Designing a minibinder against ribosomal protein L25

A methionine on a surface loop lay at the heart of this site, offering a flexible, greasy side chain among polar and charged neighbours. It belonged to the target, 50S ribosomal protein L25 from Alphaproteobacteria, which a 64-residue minibinder engaged with two helices. All structures here were computed, and every effect on binding was a call made from a prediction model's assessment of the interface, never a measurement.

Target sequence: MSEITFNANLREKAGKGAARACRREGRIPAVIYGGKKNAVNISLHPVELEKALDLRDFYKSVITISLNGKSEKVVCKDVQFDPVSDMPIHVDFMRN

Starting design: MSREERERRIREYRAAIAELADIFVENARRFRASGGKSEEAFERAIYYAKQIGKVMRKLEAVSQ

Binder L20, Y47, Y48 and Q51 gathered around that methionine, target M87. Along the binder's first helix, E12 and Y13 covered target V84, I23 lay against target R24, and N27 and R30 engaged target E25. The second helix ran from E40, beside target H45, to K58, which paired with target D86. Each variant was made from the best design so far and compared with it.

The first variant combined A16V and Q51Y, and its predicted affinity was lower. Valine rested on target V84, which alanine had only grazed, while tyrosine kept the contact with target M87 and reached S85. Binder K54 gained a salt bridge to target D86, but binder Y48 lost its hydrogen bond to the backbone of target G26. The added bulk may have shifted how the helices sat.

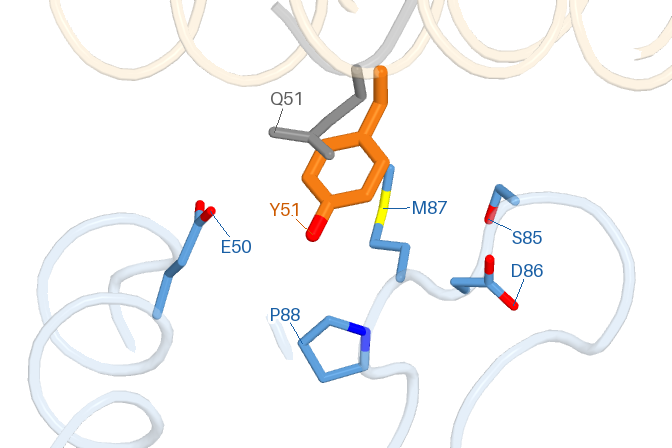
Q51Y near target S85, D86 and M87, with the old side chain in gray, the new one in orange and target residues in blue. Throughout, dashed lines are the polar contacts of just the one model drawn; a bond that most other predictions lack is treated as absent in the text.

With D22P and N27K, the design was expected to be a weaker binder. Lysine gave up the asparagine's hydrogen bond to the backbone of target E25, and binder R30 lost its salt bridge to that residue, although binder R44 gained a bond to target H45. Position 22 had no lasting target contact either way, but proline lacks a backbone amide hydrogen and could have distorted the first helix.

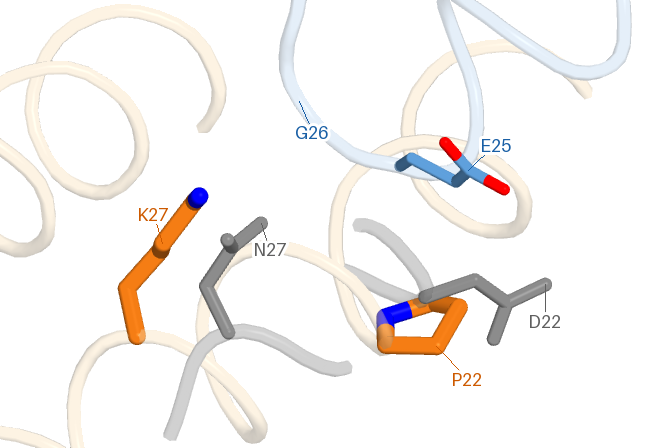
N27K and D22P, with target E25 and G26.

R14K, R30Y and Q51N together raised the predicted affinity, and all three were carried forward. Position 14 stayed clear of the target, tyrosine lost the packing and salt bridge that arginine had made with target E25, and asparagine lay against target M87 as glutamine had. The shorter amide may have fitted better beside the methionine, but the contacts did not explain the gain.

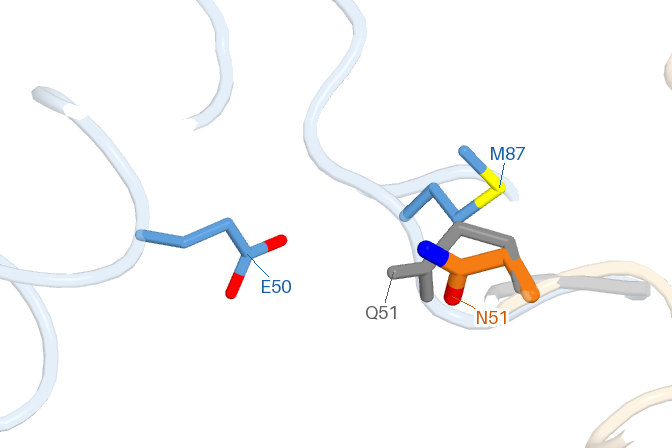
Q51N beside target E50 and M87.

The next variant carried L20N and Y47D, and predicted affinity fell steeply. Leucine had covered target M87, while the tyrosine ring had spanned target P46, V47, E50 and M87. The variant could not be placed reliably on the target. Small polar groups were presumably poor replacements on this largely hydrophobic patch, and aspartate would have brought a negative charge near target E50.

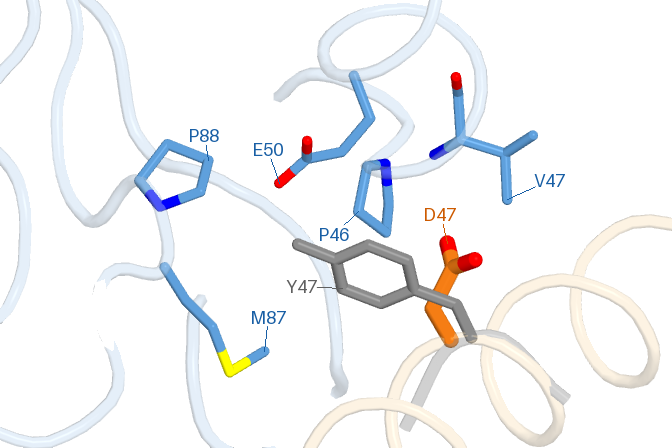
Y47D laid onto the earlier design's pose, with target P46, V47, E50 and M87.

Y13I, E43N and R44Q left predicted affinity about the same and were not kept. Isoleucine only brushed target V84, where tyrosine had packed, and position 43 remained at the fringe of target V47. Glutamine held on to target P46 but let go of G26. New salt bridges from binder D22, E40 and K50 to target R24, R27 and E50, respectively, may have offset the lost packing.

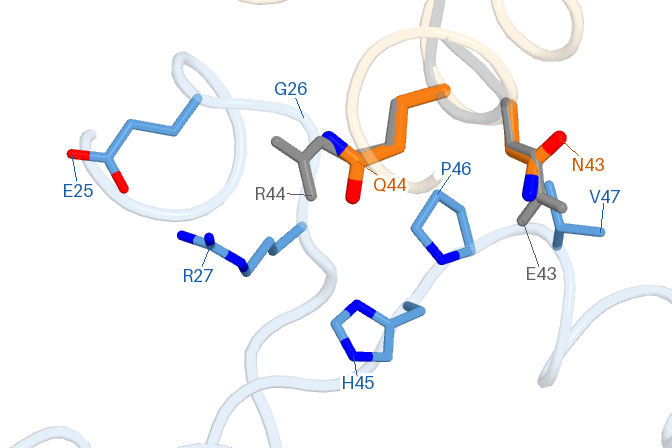
R44Q and E43N, with target G26, H45, P46 and V47.

A variant with Y13T, L20M and N27Y was expected to be a much weaker binder. The original residues had met target V84, M87 and the backbone of E25, so the first helix was altered all along its binding face. No dependable arrangement of the complex emerged. Tyrosine probably could not reproduce the short reach of asparagine to the backbone, though any of the three substitutions could have contributed.

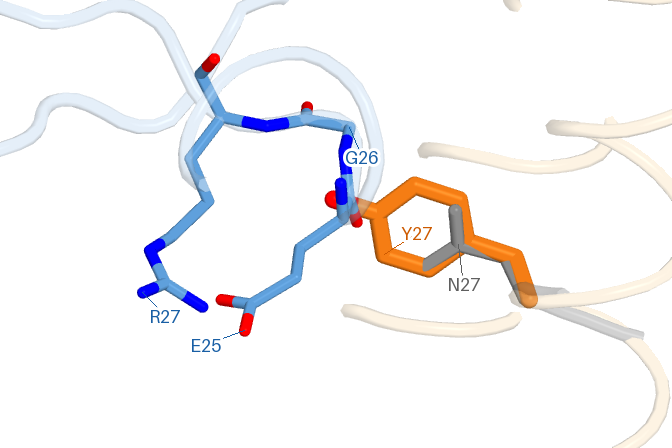
N27Y superimposed on the earlier design's pose, near target E25, G26 and R27.

For N27D, E40D and K58R, predicted affinity was far lower. Arginine preserved the lysine's bonds to target D86 and the V84 backbone, and binder D40 hydrogen-bonded to target H45, where glutamate had simply packed. Binder D27, however, lost the bond to the backbone of target E25. That was a plausible cause, because aspartate has nearly the shape of asparagine but its charged side chain cannot donate a hydrogen bond and would repel a nearby glutamate.

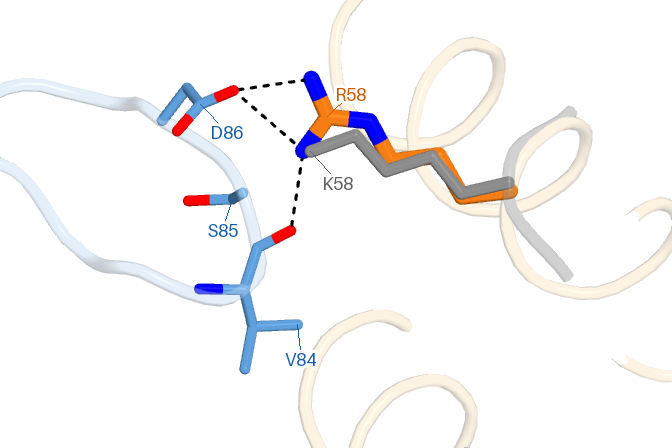
K58R alongside target V84, S85 and D86.

Pairing L20P with N51D lowered predicted affinity sharply. Both original side chains had rested on target M87, and the variant's position on the target was uncertain. Proline probably disrupted the middle of the first helix, while aspartate would have set a charge against a nonpolar side chain.

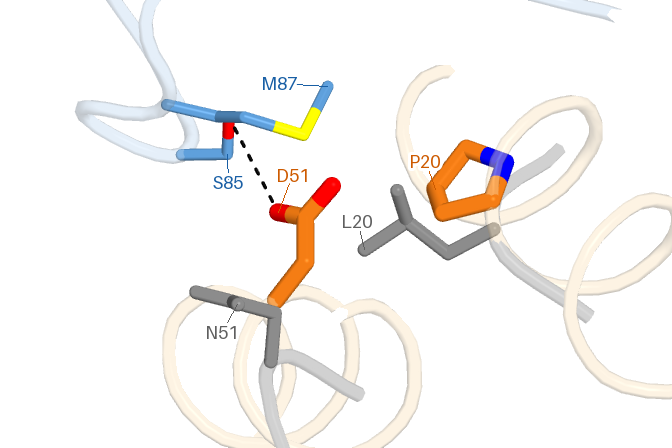
N51D and L20P, with target S85 and M87.

N27Q, E43Q and R44Y gave a design expected to bind far more weakly. Binder Q27 retained the hydrogen bond to the backbone of target E25, and position 43 still only skimmed target V47. Tyrosine kept the arginine's contacts with target G26 and P46, added R27 and H45, and hydrogen-bonded to the histidine. These contacts offered no clear explanation, and showed that a busier interface need not be a more favorable one.

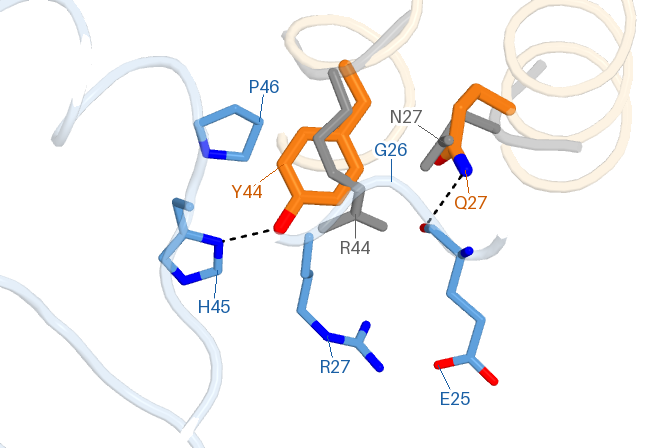
R44Y and N27Q, with target E25, G26, R27, H45 and P46.

When Y13D and V55S were introduced, predicted affinity was much lower. Aspartate still lay against target V84, but serine largely lost the valine's contact with target S85. Since isoleucine had been tolerated at position 13 in an earlier combination, losing the ring seemed a less likely cause than placing a charge against valine or thinning the packing at position 55.

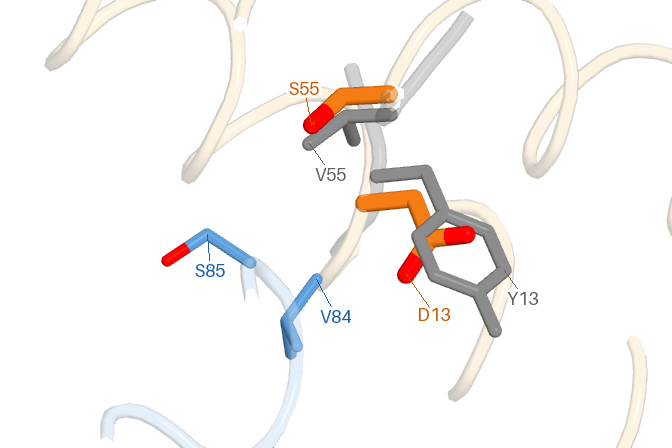
Y13D and V55S beside target V84 and S85.

The combination of E43M and Y47K was expected to be a far weaker binder. Glutamate had hardly reached target V47, whereas tyrosine had bridged from target P46 and V47 across to M87. The model found no convincing placement for the variant. Lysine might in principle have paired with target E50, but its narrow chain probably could not replace the broad face of a ring.

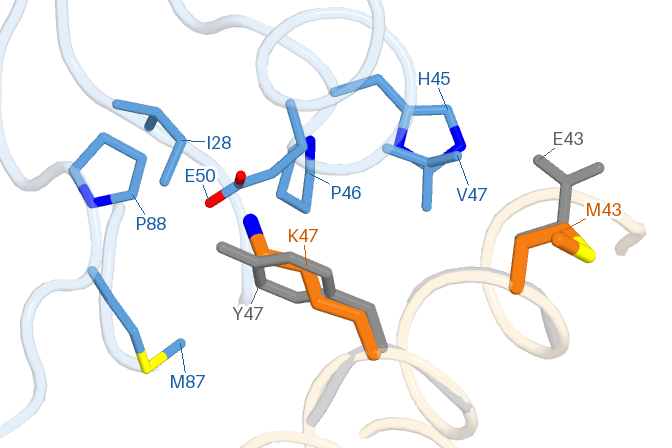
Y47K and E43M laid onto the earlier design's pose, with target P46, V47, E50 and M87.

L20K, D22E and R44Q brought a large drop in predicted affinity. Lysine still touched target M87, position 22 remained off the interface, and glutamine again kept target P46 while losing G26. Binder N51 gained a hydrogen bond to the backbone of target S85. Because R44Q had been tolerated before and D22E was conservative, the likeliest cause was a charge replacing leucine beside the methionine.

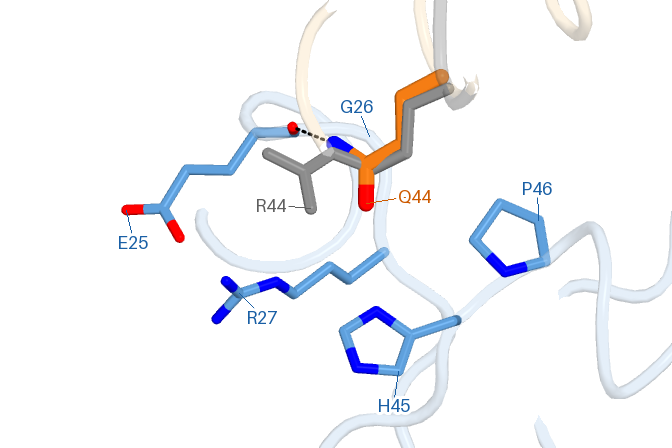
R44Q near target G26, R27, H45 and P46.

With Y47F, V55R and K58F, predicted affinity was far lower, and no trustworthy binding geometry was obtained. Phenylalanine at position 58 could make neither the lysine's salt bridge to target D86 nor its hydrogen bond to the backbone of target V84. Arginine may have crowded target S85, where valine had fitted. Y47F removed only a hydroxyl from the ring beside target E50, and its own effect could not be separated.

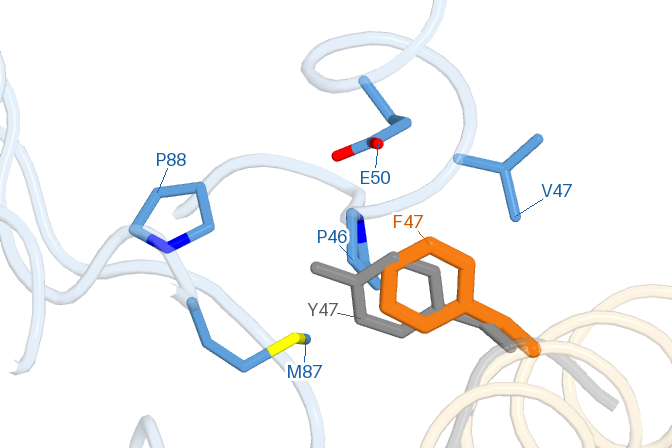
Y47F among target P46, V47, E50 and M87.

Another variant joined I23N to N51W and was expected to bind much more weakly. Isoleucine had lain along target R24 and asparagine against target M87, but the new contacts could not be assigned with confidence. Asparagine at position 23 offered less nonpolar surface to the arginine's long chain, and tryptophan may have been too large for the space by the methionine.

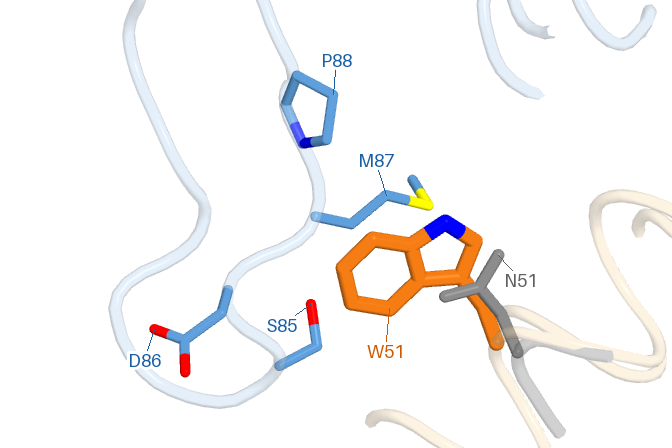
N51W with target S85, D86, M87 and P88.

Y13I, A16P and E43V reduced predicted affinity greatly. Isoleucine again loosened the contact with target V84, while proline and valine settled against target V84 and V47, which their predecessors had scarcely reached. The contacts alone did not account for the loss. As Y13I had been tolerated earlier, strain from a proline within the first helix was a reasonable suspect.

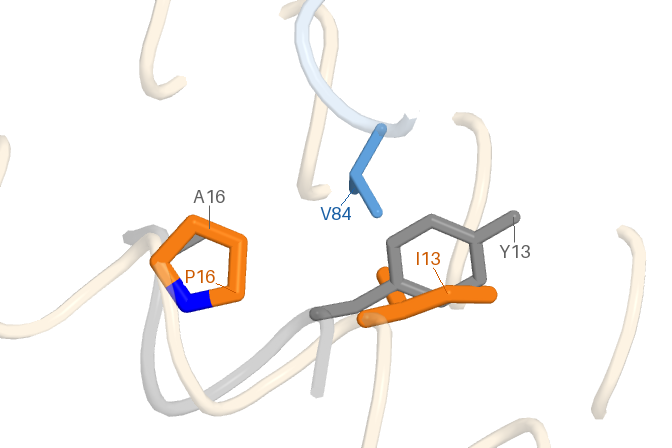
Y13I and A16P beside target V84.

For the variant bearing R44W, Y48H and N51Q, much weaker binding was predicted. Arginine had covered target G26 and P46, tyrosine had linked target G26 to M87, and asparagine had also met M87. How the variant would sit was unresolved. Glutamine merely restored the starting residue, so the bulk of tryptophan or the smaller, more polar ring of histidine may have mattered more.

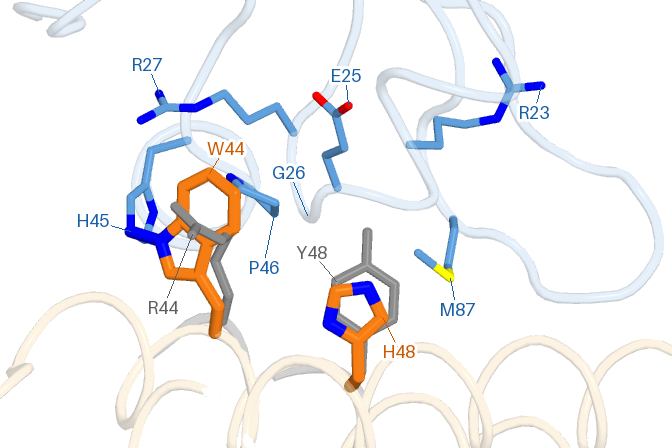
R44W and Y48H, with target G26, H45, P46 and M87.

E26L and R44I gave a higher predicted affinity, and both were kept. Glutamate had only grazed target R24, whereas leucine packed against target E25. Isoleucine preserved the contacts with target G26 and P46 and added H45. Binder Y30 now lay on target E25 and hydrogen-bonded to it, and binder E40 formed a salt bridge with target R27. Removing a glutamate near target E25 and an arginine near target R27 may have eased repulsion while improving packing, though neither substitution was tested alone.

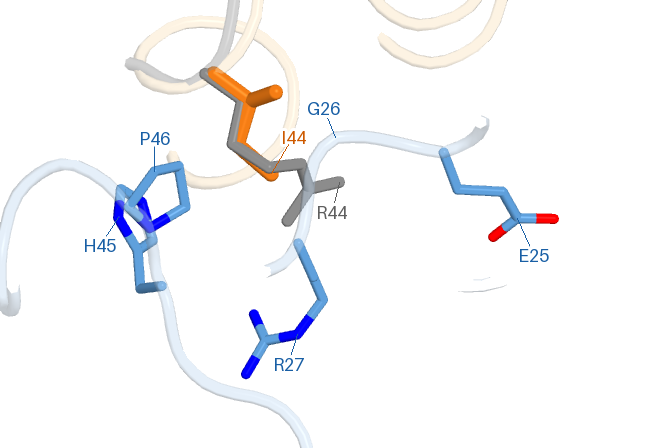
R44I with target G26, R27, H45 and P46.

That variant was the best design overall. It carried R14K, E26L, R30Y, R44I and Q51N, had a confidently modelled interface, and was expected to be a stronger binder than the starting design.

Final design: MSREERERRIREYKAAIAELADIFVLNARYFRASGGKSEEAFEIAIYYAKNIGKVMRKLEAVSQ

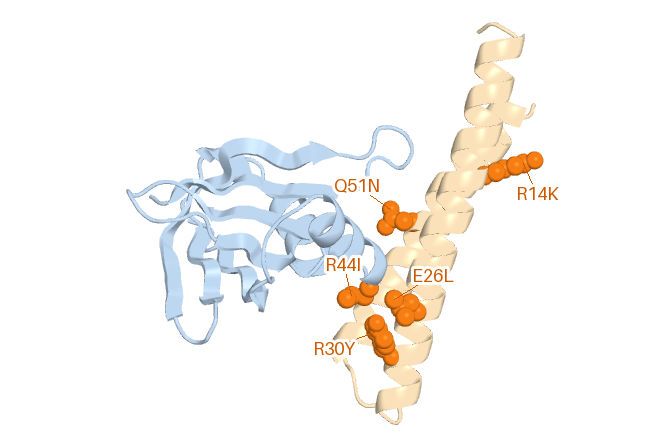
The whole final complex, with the target in pale blue, the binder in pale orange and the side chains that differ from the start as orange spheres.

Because substitutions always came in groups, preferences at single positions remained inferences. The predictions favored an uncharged collar around target M87, with leucine at binder position 20, tyrosines at 47 and 48, and a compact amide at 51. Along the same target loop, they favored nonpolar packing from binder positions 13 and 55, and a basic side chain at 58 to reach target D86 and the V84 backbone.

Across the site, they favored binder N27 bonded to the backbone of target E25, with binder I23, L26 and Y30 packed nearby, and binder I44 on target H45 and P46, with binder E40 paired to target R27. The things to avoid, by these predictions, were prolines within the first helix, charges beside the methionine, large aromatic rings at binder positions 44 and 51, and replacement of binder N27 or Y47.